# Redesigning an antibody Fv against a bacterial DUF1272 domain-containing protein

Target sequence: MKVLLRSKITCSECGHQKEEEMPTNACQFFYYCESCGMLLRPKAGDCCVFCSYGSVPCPPVQQGSCAC

Starting Fv, numbered sequentially along each chain: VH: EVKLVESGGGLVQPGGSLKLSCAASGITVSDYFMSWVRQTPEKRLEWVAYIALSDKYTYYPDTVKGRFTISRDNAKNSLYLQMSSLRSEDTAMYYCARLIIDPFGHRGMDVWGAGTTVTVSS VL: DIQMTQSPSSLSASLGGKVTITCKASQDIYGLIAWYQHKPGKGPRLLIQYANELAPDIPSRFTGSGSGRDYSFSISNLEPEDIAIYYCLQSDDLFTFGGGTQLEIK

Folding the sequences together gives this model.
């Protein structure tokens, strides 16, 4: 299974977008928008910020793991 | 060398207003988040405002929200804190600081001025 | 609101000794803590960021550690210029400083 390592995060407050490289073995629980300073946390039911706000979910979710 | 110099402090009566200034050199204030922090007479540090790269996004704790306004003037390379409805508990040394944001890491104030004193007293 | 409980409020220690200051957060802050030194007449000085990373030009005798809610800051080989108030700062949700620790050296 091909694992994608880059995801474009969109800030829910200001719409700023940035392509980020995702950690492969960890869940990212927070993200500070470098444009507006908003703290992004995963939405209810999501295990990481990439699942909530990214173009591609985090690597553990892509691999079928819910161990975020 | 990055240097921040606060001014505009003084003695003011309760209910009054005061505008603090912070002149920057060695950096362009529009390139950074900027912040104000105060130290009370009891030696507690309290964050009171920050402004993002977009001036549209400003943030305050509940203790000052609605009374304090952070702004900047990019032509003068300066940061401001407009304070109104001042109370005795606003008496403090006020510092401006550069705020560094790492999206996956730390937010913190790495460069500070020496401060300006505000005294709110009858 | 994230509360930061800093202990102790004051310390007295000998030159060349070691002291440890702690901060406890009211919730997990994921290592998003910094430590500052503050001397009269100057602005605070950043010592440690992201729990254990030395700020530029800070001597390695300053150290930080911890995780979750529990964080520690230590100064080894104490020098006279270390007399100051020390503060932790959480930056996970806005900013909250600890109550401060006054260090005196005898």
């Amino acid at each position: 299974m091909k694992v994608l390592l880059r995801s474009k995060i969109t800030c829910s407050e200001c719409g700023h977008q940035k392509e980020e490289e995702m950690p492969t073995n960890a869940c990212q629980f927070f993200y500070y928008c470098e444009s507006c300073g908003m703290l992004l946390r995963p939405k209810a039911g999501d295990c990481c910020v990439f699942c909530s706000y990214g173009s591609v979910p985090c690597p553990p979710v892509q691999q079928g793991s819910c161990a975020c | 060398e990055v240097k921040l110099v606060e001014s505009g402090g003084g003695l003011v009566q309760p209910g009054g207003s005061l505008k603090l200034s912070c002149a920057a050199s060695g950096i362009t204030v529009s390139d950074y988040f900027m912040s104000w922090v105060r130290q009370t007479p009891e030696k507690r540090l309290e964050w009171v405002a920050y402004i993002a790269l977009s001036d549209k996004y400003t943030y305050y704790p509940d203790t000052v929200k609605g009374r304090f306004t952070i702004s900047r003037d990019n032509a003068k390379n300066s940061l401001y804190l407009q304070m109104s409805s001042l109370r005795s508990e606003d008496t403090a040394m006020y510092y401006c600081a550069r705020l560094i944001i790492d999206p996956f890491g730390h937010r913190g104030m790495d460069v500070w001025g020496a401060g300006t004193t505000v005294t709110v007293s009858s | 609101d994230i509360q930061m409980t800093q202990s102790p409020s004051s310390l007295s220690a000998s030159l060349g000794g070691k002291v440890t200051i702690t901060c406890k957060a009211s919730q997990d802050i994921y290592g998003l803590i910094a430590w500052y030194q503050h001397k009269p007449g100057k602005g605070p000085r950043l010592l440690i960021q992201y729990a254990n990373e030395l700020a530029p030009d800070i001597p390695s005798r300053f150290t930080g550690s911890g995780s979750g809610r529990d964080y520690s800051f230590s100064i080894s080989n104490l020098e006279p210029e270390d007399i100051a108030i020390y503060y932790c700062l959480q930056s996970d949700d806005l900013f909250t400083f600890g109550g401060g620790t006054q260090l005196e050296i005898k």

All structures and effects on binding came from computation, and none was measured in an experiment.

## CDR-H2 and CDR-H3

In trial 1, VH Y50S+A52E+F104W left the binder predicted to hold the target far more loosely, and the starting Fv remained the working design. VH Y50 had grazed target G37, VH A52 had rested on target C36, and VH F104 had lain against target E20, Q28, Y31 and F50. The variant had no reliable pose. A buried charge at VH 52 or an oversized ring at VH 104 could have been responsible, but the replacements were not tested separately.

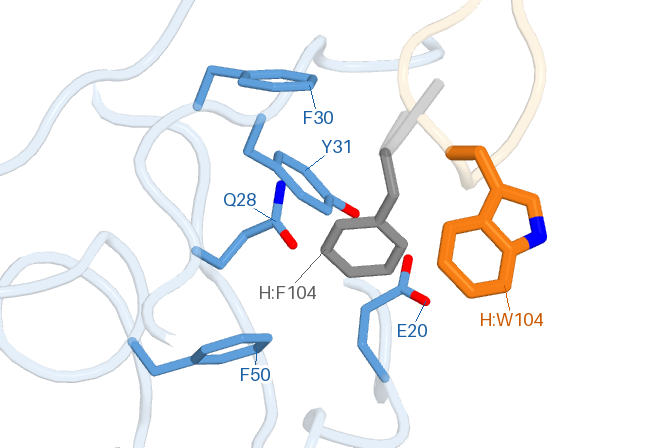
VH F104W, laid onto the earlier pose near target E20, Q28, Y31 and F50, with the old side chain gray, the new one orange and target residues blue. In every panel, a dashed line is a polar contact in that particular model; the description keeps to bonds found in a majority of the models.

Judged against the working design, VH I101V+D102K conferred improved predicted binding in trial 2 and was carried forward. VH I101 had brushed target Y32, C33 and E34, whereas the shorter valine settled against Y32. VH 102 only skimmed target Y32 with either side chain. The charge reversal may have suited a surface bearing target E20 and E34, although no new salt bridge appeared.

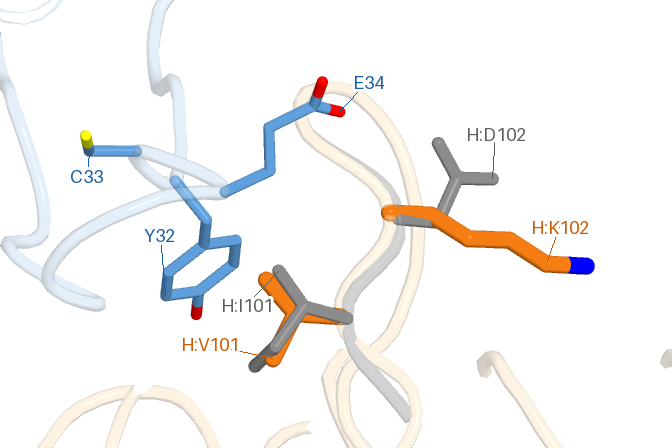
VH I101V+D102K beside target Y32, C33 and E34.

Trial 3, VH A52L+L53Y+P103F, made predicted binding much weaker and was discarded. VH A52 had sat on target C36, while VH L53 and P103 had formed backbone-to-backbone hydrogen bonds with target S35 and Y32, respectively. No dependable pose emerged, perhaps because three larger side chains crowded places where the backbones had approached closely.

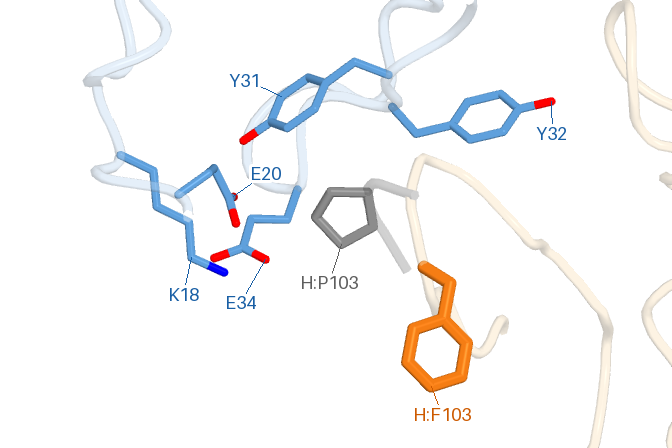
VH P103F, laid onto the earlier pose near target E20, Y31, Y32 and E34.

With VH A52P+Y57N in trial 4, the binder was expected to bind about as before, so the working design stood. The compact proline still rested on target C36, but asparagine gave up the tyrosine's contacts with target E13, C14 and C36. VH L53 and Y59 lost their hydrogen bonds, while VH Y50 gained one to the target C36 backbone and VH Y59 met target M38. The gains may have offset the losses.

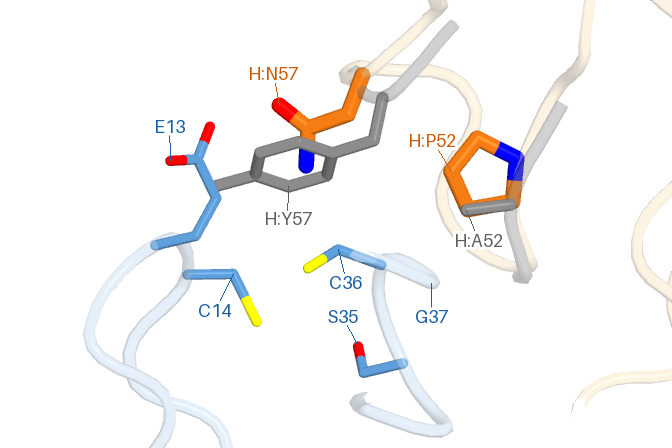
VH A52P+Y57N near target E13, C14 and C36.

## The target's C36 loop and aromatic patch

Relative to the working design, VH F33G+A52S with VL D92G greatly diminished predicted binding in trial 5 and was dropped. VH F33 had covered target E34 through G37, and glycine made no lasting contact there. VH S52 kept the contact with target C36, while VL G92 traded a salt bridge with target R41 for a backbone hydrogen bond. Losing the hydrophobic cover, the charge pair or both probably explained the decline.

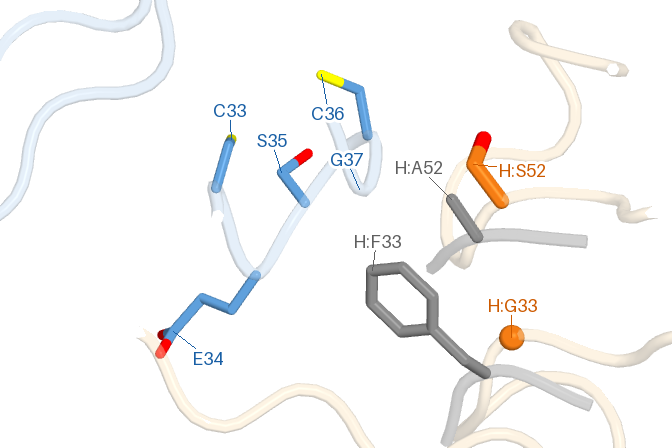
VH F33G+A52S beside target residues C33 to G37.

In trial 6, VH Y59V made no appreciable difference to predicted binding and was not kept. Valine could not replace the tyrosine's hydrogen bond to the target C36 backbone and made no steady contact. That bond therefore seemed dispensable in this design.

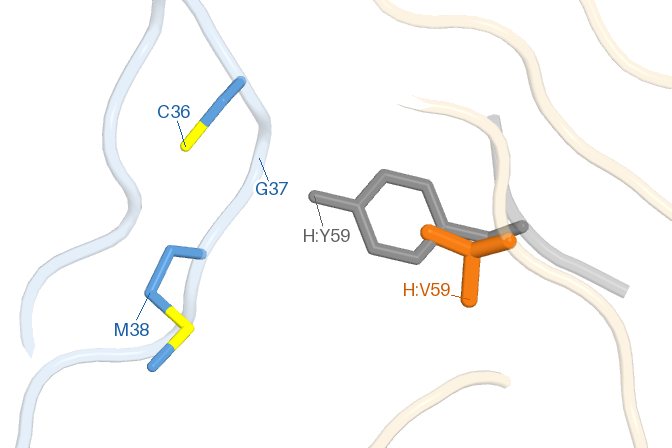
VH Y59V near target C36, G37 and M38.

Once VH F33L+R107N and VL Y30R were introduced in trial 7, the binder was predicted to bind far more loosely, and the variant was set aside. Beforehand, VH F33 had covered the target C36 loop, VH R107 had leaned on target Y32, and VL Y30 had grazed target R41. Placing an arginine near R41 might have caused repulsion, but without a trustworthy pose the cause remained open.

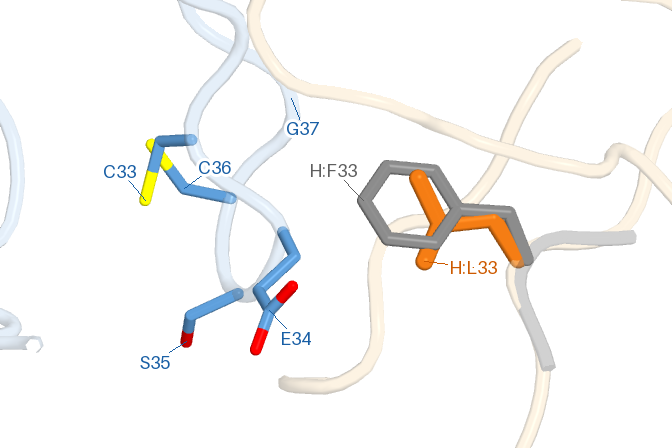
VH F33L, laid onto the earlier pose beside target residues C33 to G37.

Compared with the working design, VL Y30W conferred no real change in predicted binding in trial 8 and was not retained. The tyrosine had only skimmed target R41, whereas the broader indole lay against target F29 and F30. This extra aromatic contact brought no evident benefit.

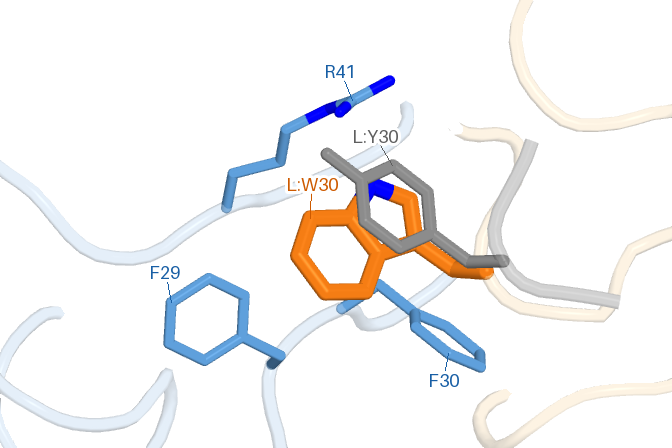
VL Y30W near target F29, F30 and R41.

Trial 9, VH L53I+P103R+R107F, left predicted binding much the same, and the working design stayed. VH R103 preserved the backbone bond to target Y32 and added salt bridges with target E20 and E34, but also approached the like-charged target K18. VH I53 lost the backbone bond to target S35, and VH F107 lay on target Y32 and G37. The repulsion and the lost bond may have cancelled the value of the salt bridges.

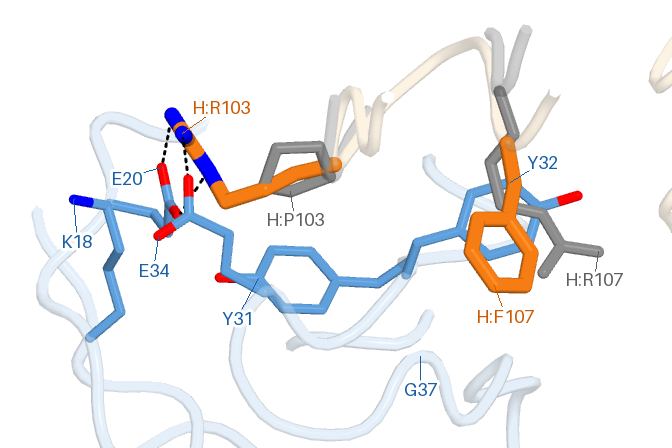
VH P103R+R107F among target K18, E20, Y31, Y32, E34 and G37.

## CDR-H1 and the surrounding loops

With VH F33L alone in trial 10, the binder was predicted to bind more tightly, and this became the working design. Leucine touched only target C36, where phenylalanine had spanned E34 through G37. VH Y50 took over the hydrogen bond to the target C36 backbone from VH Y59, which now packed against and hydrogen-bonded to target E13. A smaller hydrophobic side chain apparently let its neighbours settle more favorably. The loss in trial 7 thus probably involved the accompanying replacements.

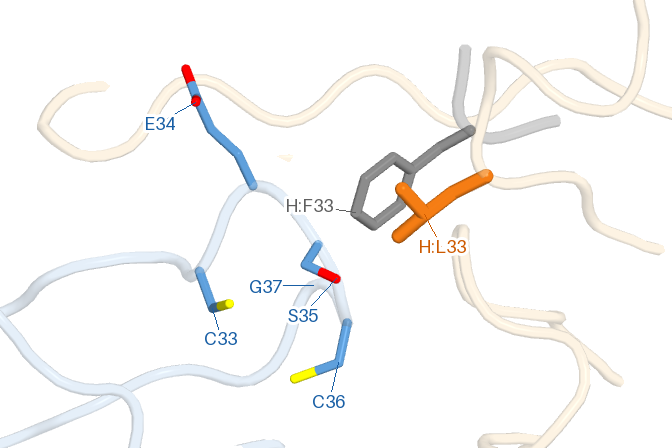
VH F33L beside target residues C33 to G37.

Judged against this new working design, VH Y59M+R107N with VL Y30F diminished predicted binding in trial 11 and was rejected. VH M59 lost the bond to target E13 and only grazed target M38. VH N107 still met target Y32 but lost the arginine's hydrogen bond to the target G37 backbone, and VL F30 made no lasting contact. The two missing hydrogen bonds offered a plausible, though unseparated, explanation.

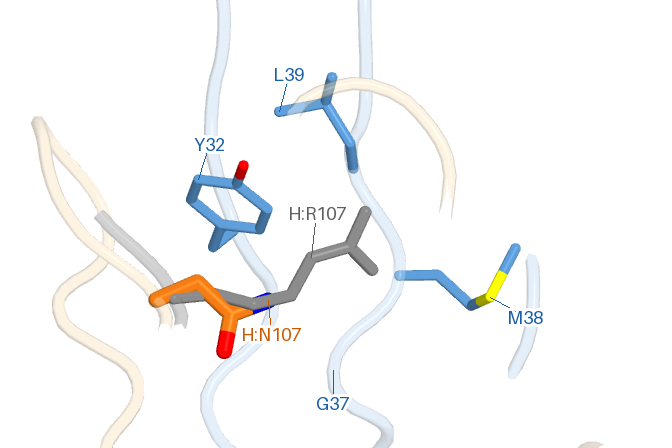
VH R107N near target Y32, G37, M38 and L39.

In trial 12, VH P103I made predicted binding weaker, so proline stayed. Isoleucine kept the backbone bond to target Y32 and the contact with Y31 but lost E34, and the adjacent VH F104 lost target E20. Since arginine, which reached both glutamates, had been tolerated in trial 9, contact with this acidic patch may have mattered more than proline's rigidity.

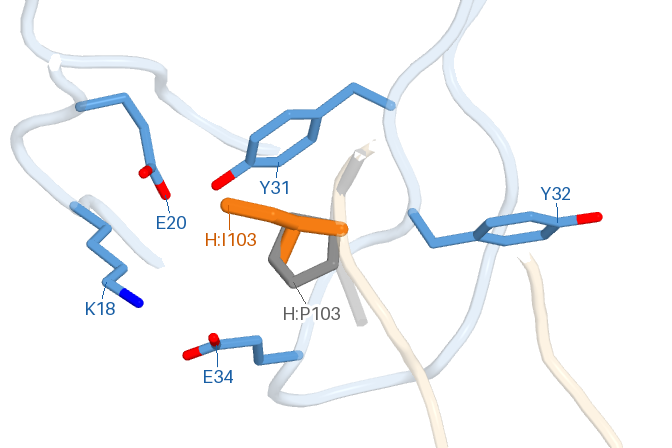
VH P103I near target E20, Y31, Y32 and E34.

## The light-chain edge and the VH loops

Carrying VL Y30A+D92E in trial 13, the binder was expected to bind essentially as before, and neither replacement was kept. Alanine skimmed target R41 just as tyrosine had. The longer glutamate preserved the salt bridge with R41 and also reached target L39, suggesting that either acidic side chain could serve.

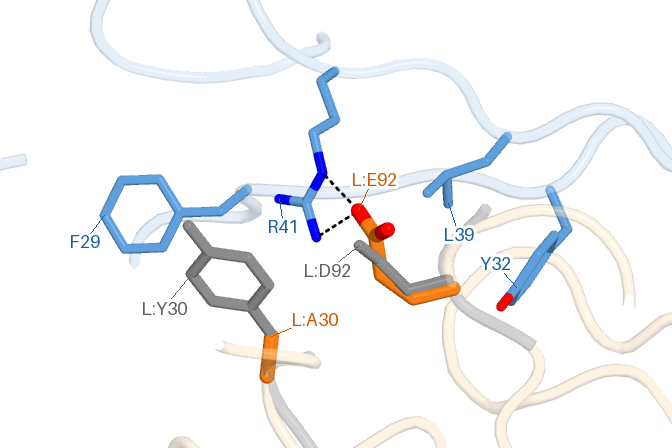
VL Y30A+D92E near target F29, Y32, L39 and R41.

Against the working design, VH Y50A with VL L32I+S91D sharply reduced predicted binding in trial 14 and was discarded. Alanine removed the hydrogen bond from VH 50 to the target C36 backbone, VH L33 lost C36, and VH Y59 swung back from target E13 to C36. VL I32 only brushed target Y32 and L39, where leucine had packed against F30 and Y32. VL D91 still hydrogen-bonded to target Y32. Disturbing two patches at once probably accounted for the large loss.

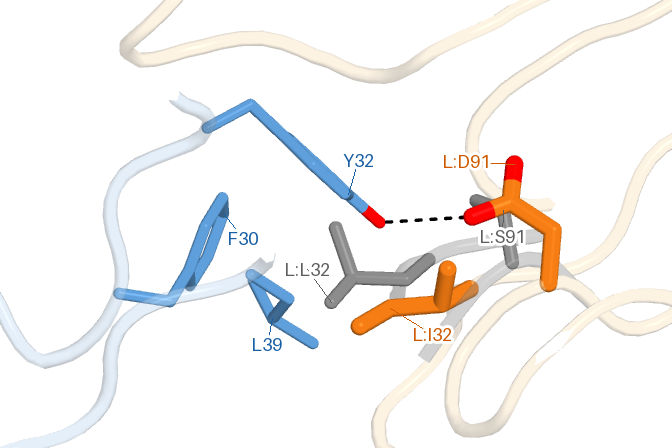
VL L32I+S91D beside target F30, Y32 and L39.

Trial 15 repeated VL Y30W, now alongside VH L33; it again made predicted binding no different and was not retained. The indole rested on target F29 and R41, in place of tyrosine's glancing contact with R41. Its shift in partners since trial 8 suggested a loosely defined site.

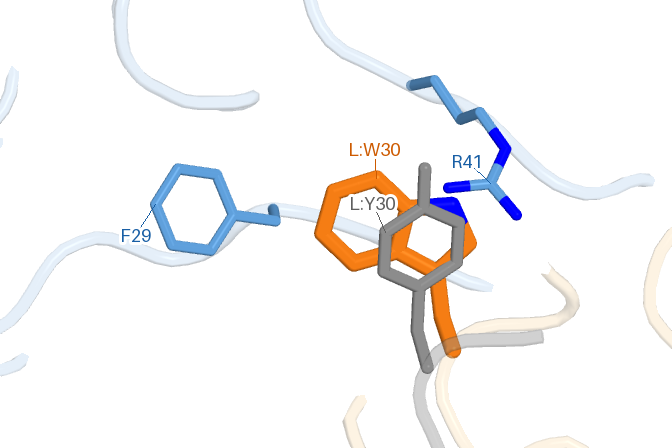
VL Y30W beside target F29 and R41.

With VH L33Q+Y59F in trial 16, the binder was predicted to bind far more loosely, and the working design was unchanged. No credible pose was found. Glutamine put a polar amide where leucine had touched target C36, and phenylalanine lacked the hydroxyl that had bonded to target E13. Either change could have contributed.

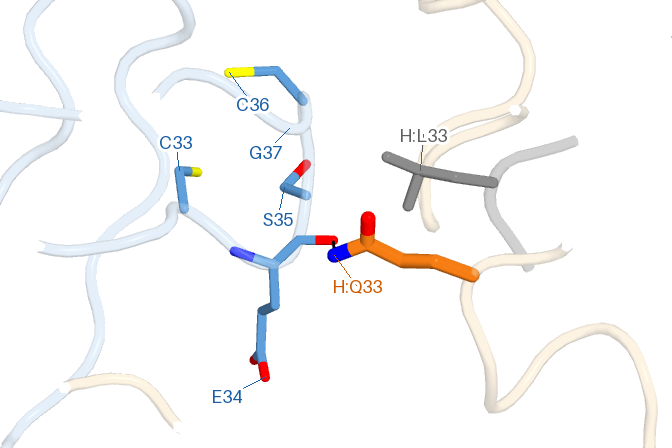
VH L33Q beside target residues C33 to G37.

## CDR-H3 and CDR-L1

Measured against the working design, VH V101I conferred no clear change in predicted binding in trial 17, and valine stayed. Both side chains packed against target Y32 and G37, and isoleucine added E34. This reversal hinted that VH D102K had supplied the gain in trial 2, although the background had since changed.

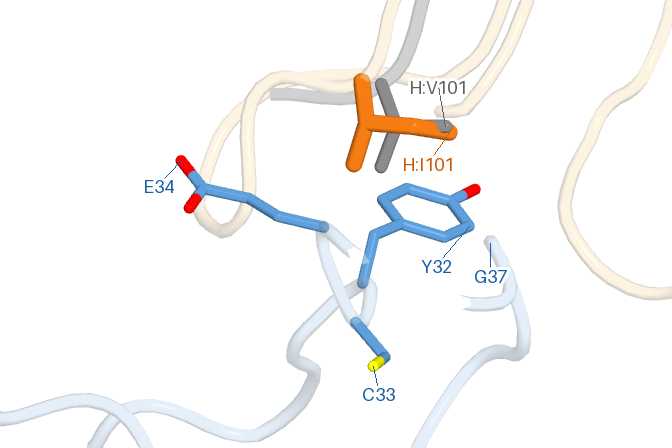
VH V101I near target Y32, C33, E34 and G37.

In trial 18, VH G105R+H106S with VL Y30W made predicted binding stronger, and all three were carried forward. VL W30 lay on target F29 and F30 instead of grazing R41, and VH R107 gained packing against target G37. VH 105 still only skimmed target F30 and Y32, and VH 106 only Y32. Because tryptophan alone had twice been neutral, the CDR-H3 replacements probably contributed, though their own contacts did not show how.

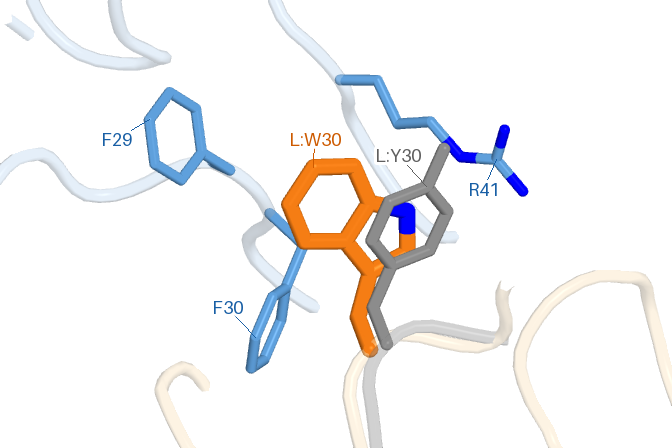
VL Y30W near target F29, F30 and R41.

## What the target wants from a binder

The best design overall combined VH F33L+I101V+D102K+G105R+H106S with VL Y30W. It was predicted to bind far more strongly than the starting Fv, through a confidently modelled interface.

Final sequence: VH: EVKLVESGGGLVQPGGSLKLSCAASGITVSDYLMSWVRQTPEKRLEWVAYIALSDKYTYYPDTVKGRFTISRDNAKNSLYLQMSSLRSEDTAMYYCARLIVKPFRSRGMDVWGAGTTVTVSS VL: DIQMTQSPSSLSASLGGKVTITCKASQDIWGLIAWYQHKPGKGPRLLIQYANELAPDIPSRFTGSGSGRDYSFSISNLEPEDIAIYYCLQSDDLFTFGGGTQLEIK

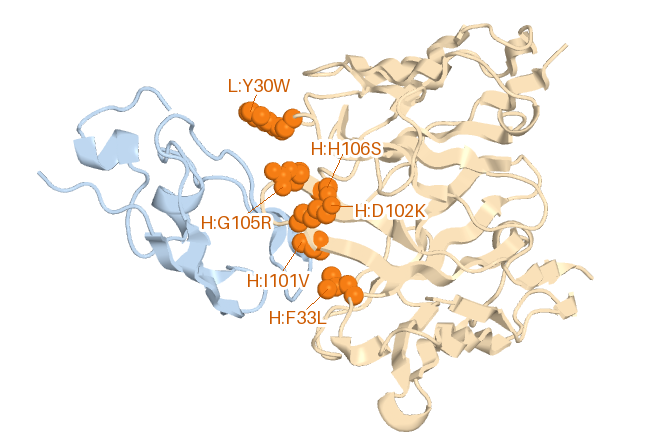
The whole final complex, with the target pale blue, the binder pale orange and side chains that differ from the start as orange spheres.

Around target S35 to G37, the predictions favored leucine at VH 33, a compact residue at VH 52, and hydrogen bonds from VH Y50, R107 and the L53 backbone. VH Y59 added a bond to target E13. Along target Y31 and Y32, they favored the backbone pairing of VH P103, flanked by VH F104 and by valine or isoleucine at VH 101. On the light chain, they favored VL L32 against target F30 and Y32, VL S91 bonded to Y32, and an acidic VL 92 opposite target R41. The favored CDR-H3 was also more positively charged, although VH K102 and R105 formed no salt bridges.

The predictions argued against isoleucine at VH 103. Less directly, since these came in combinations, they disfavored glycine or glutamine at VH 33, bulk or charge at VH 52, and small residues at VH 50 or asparagine at VH 107. Added contacts alone, as at VL 30, did not ensure stronger predicted binding.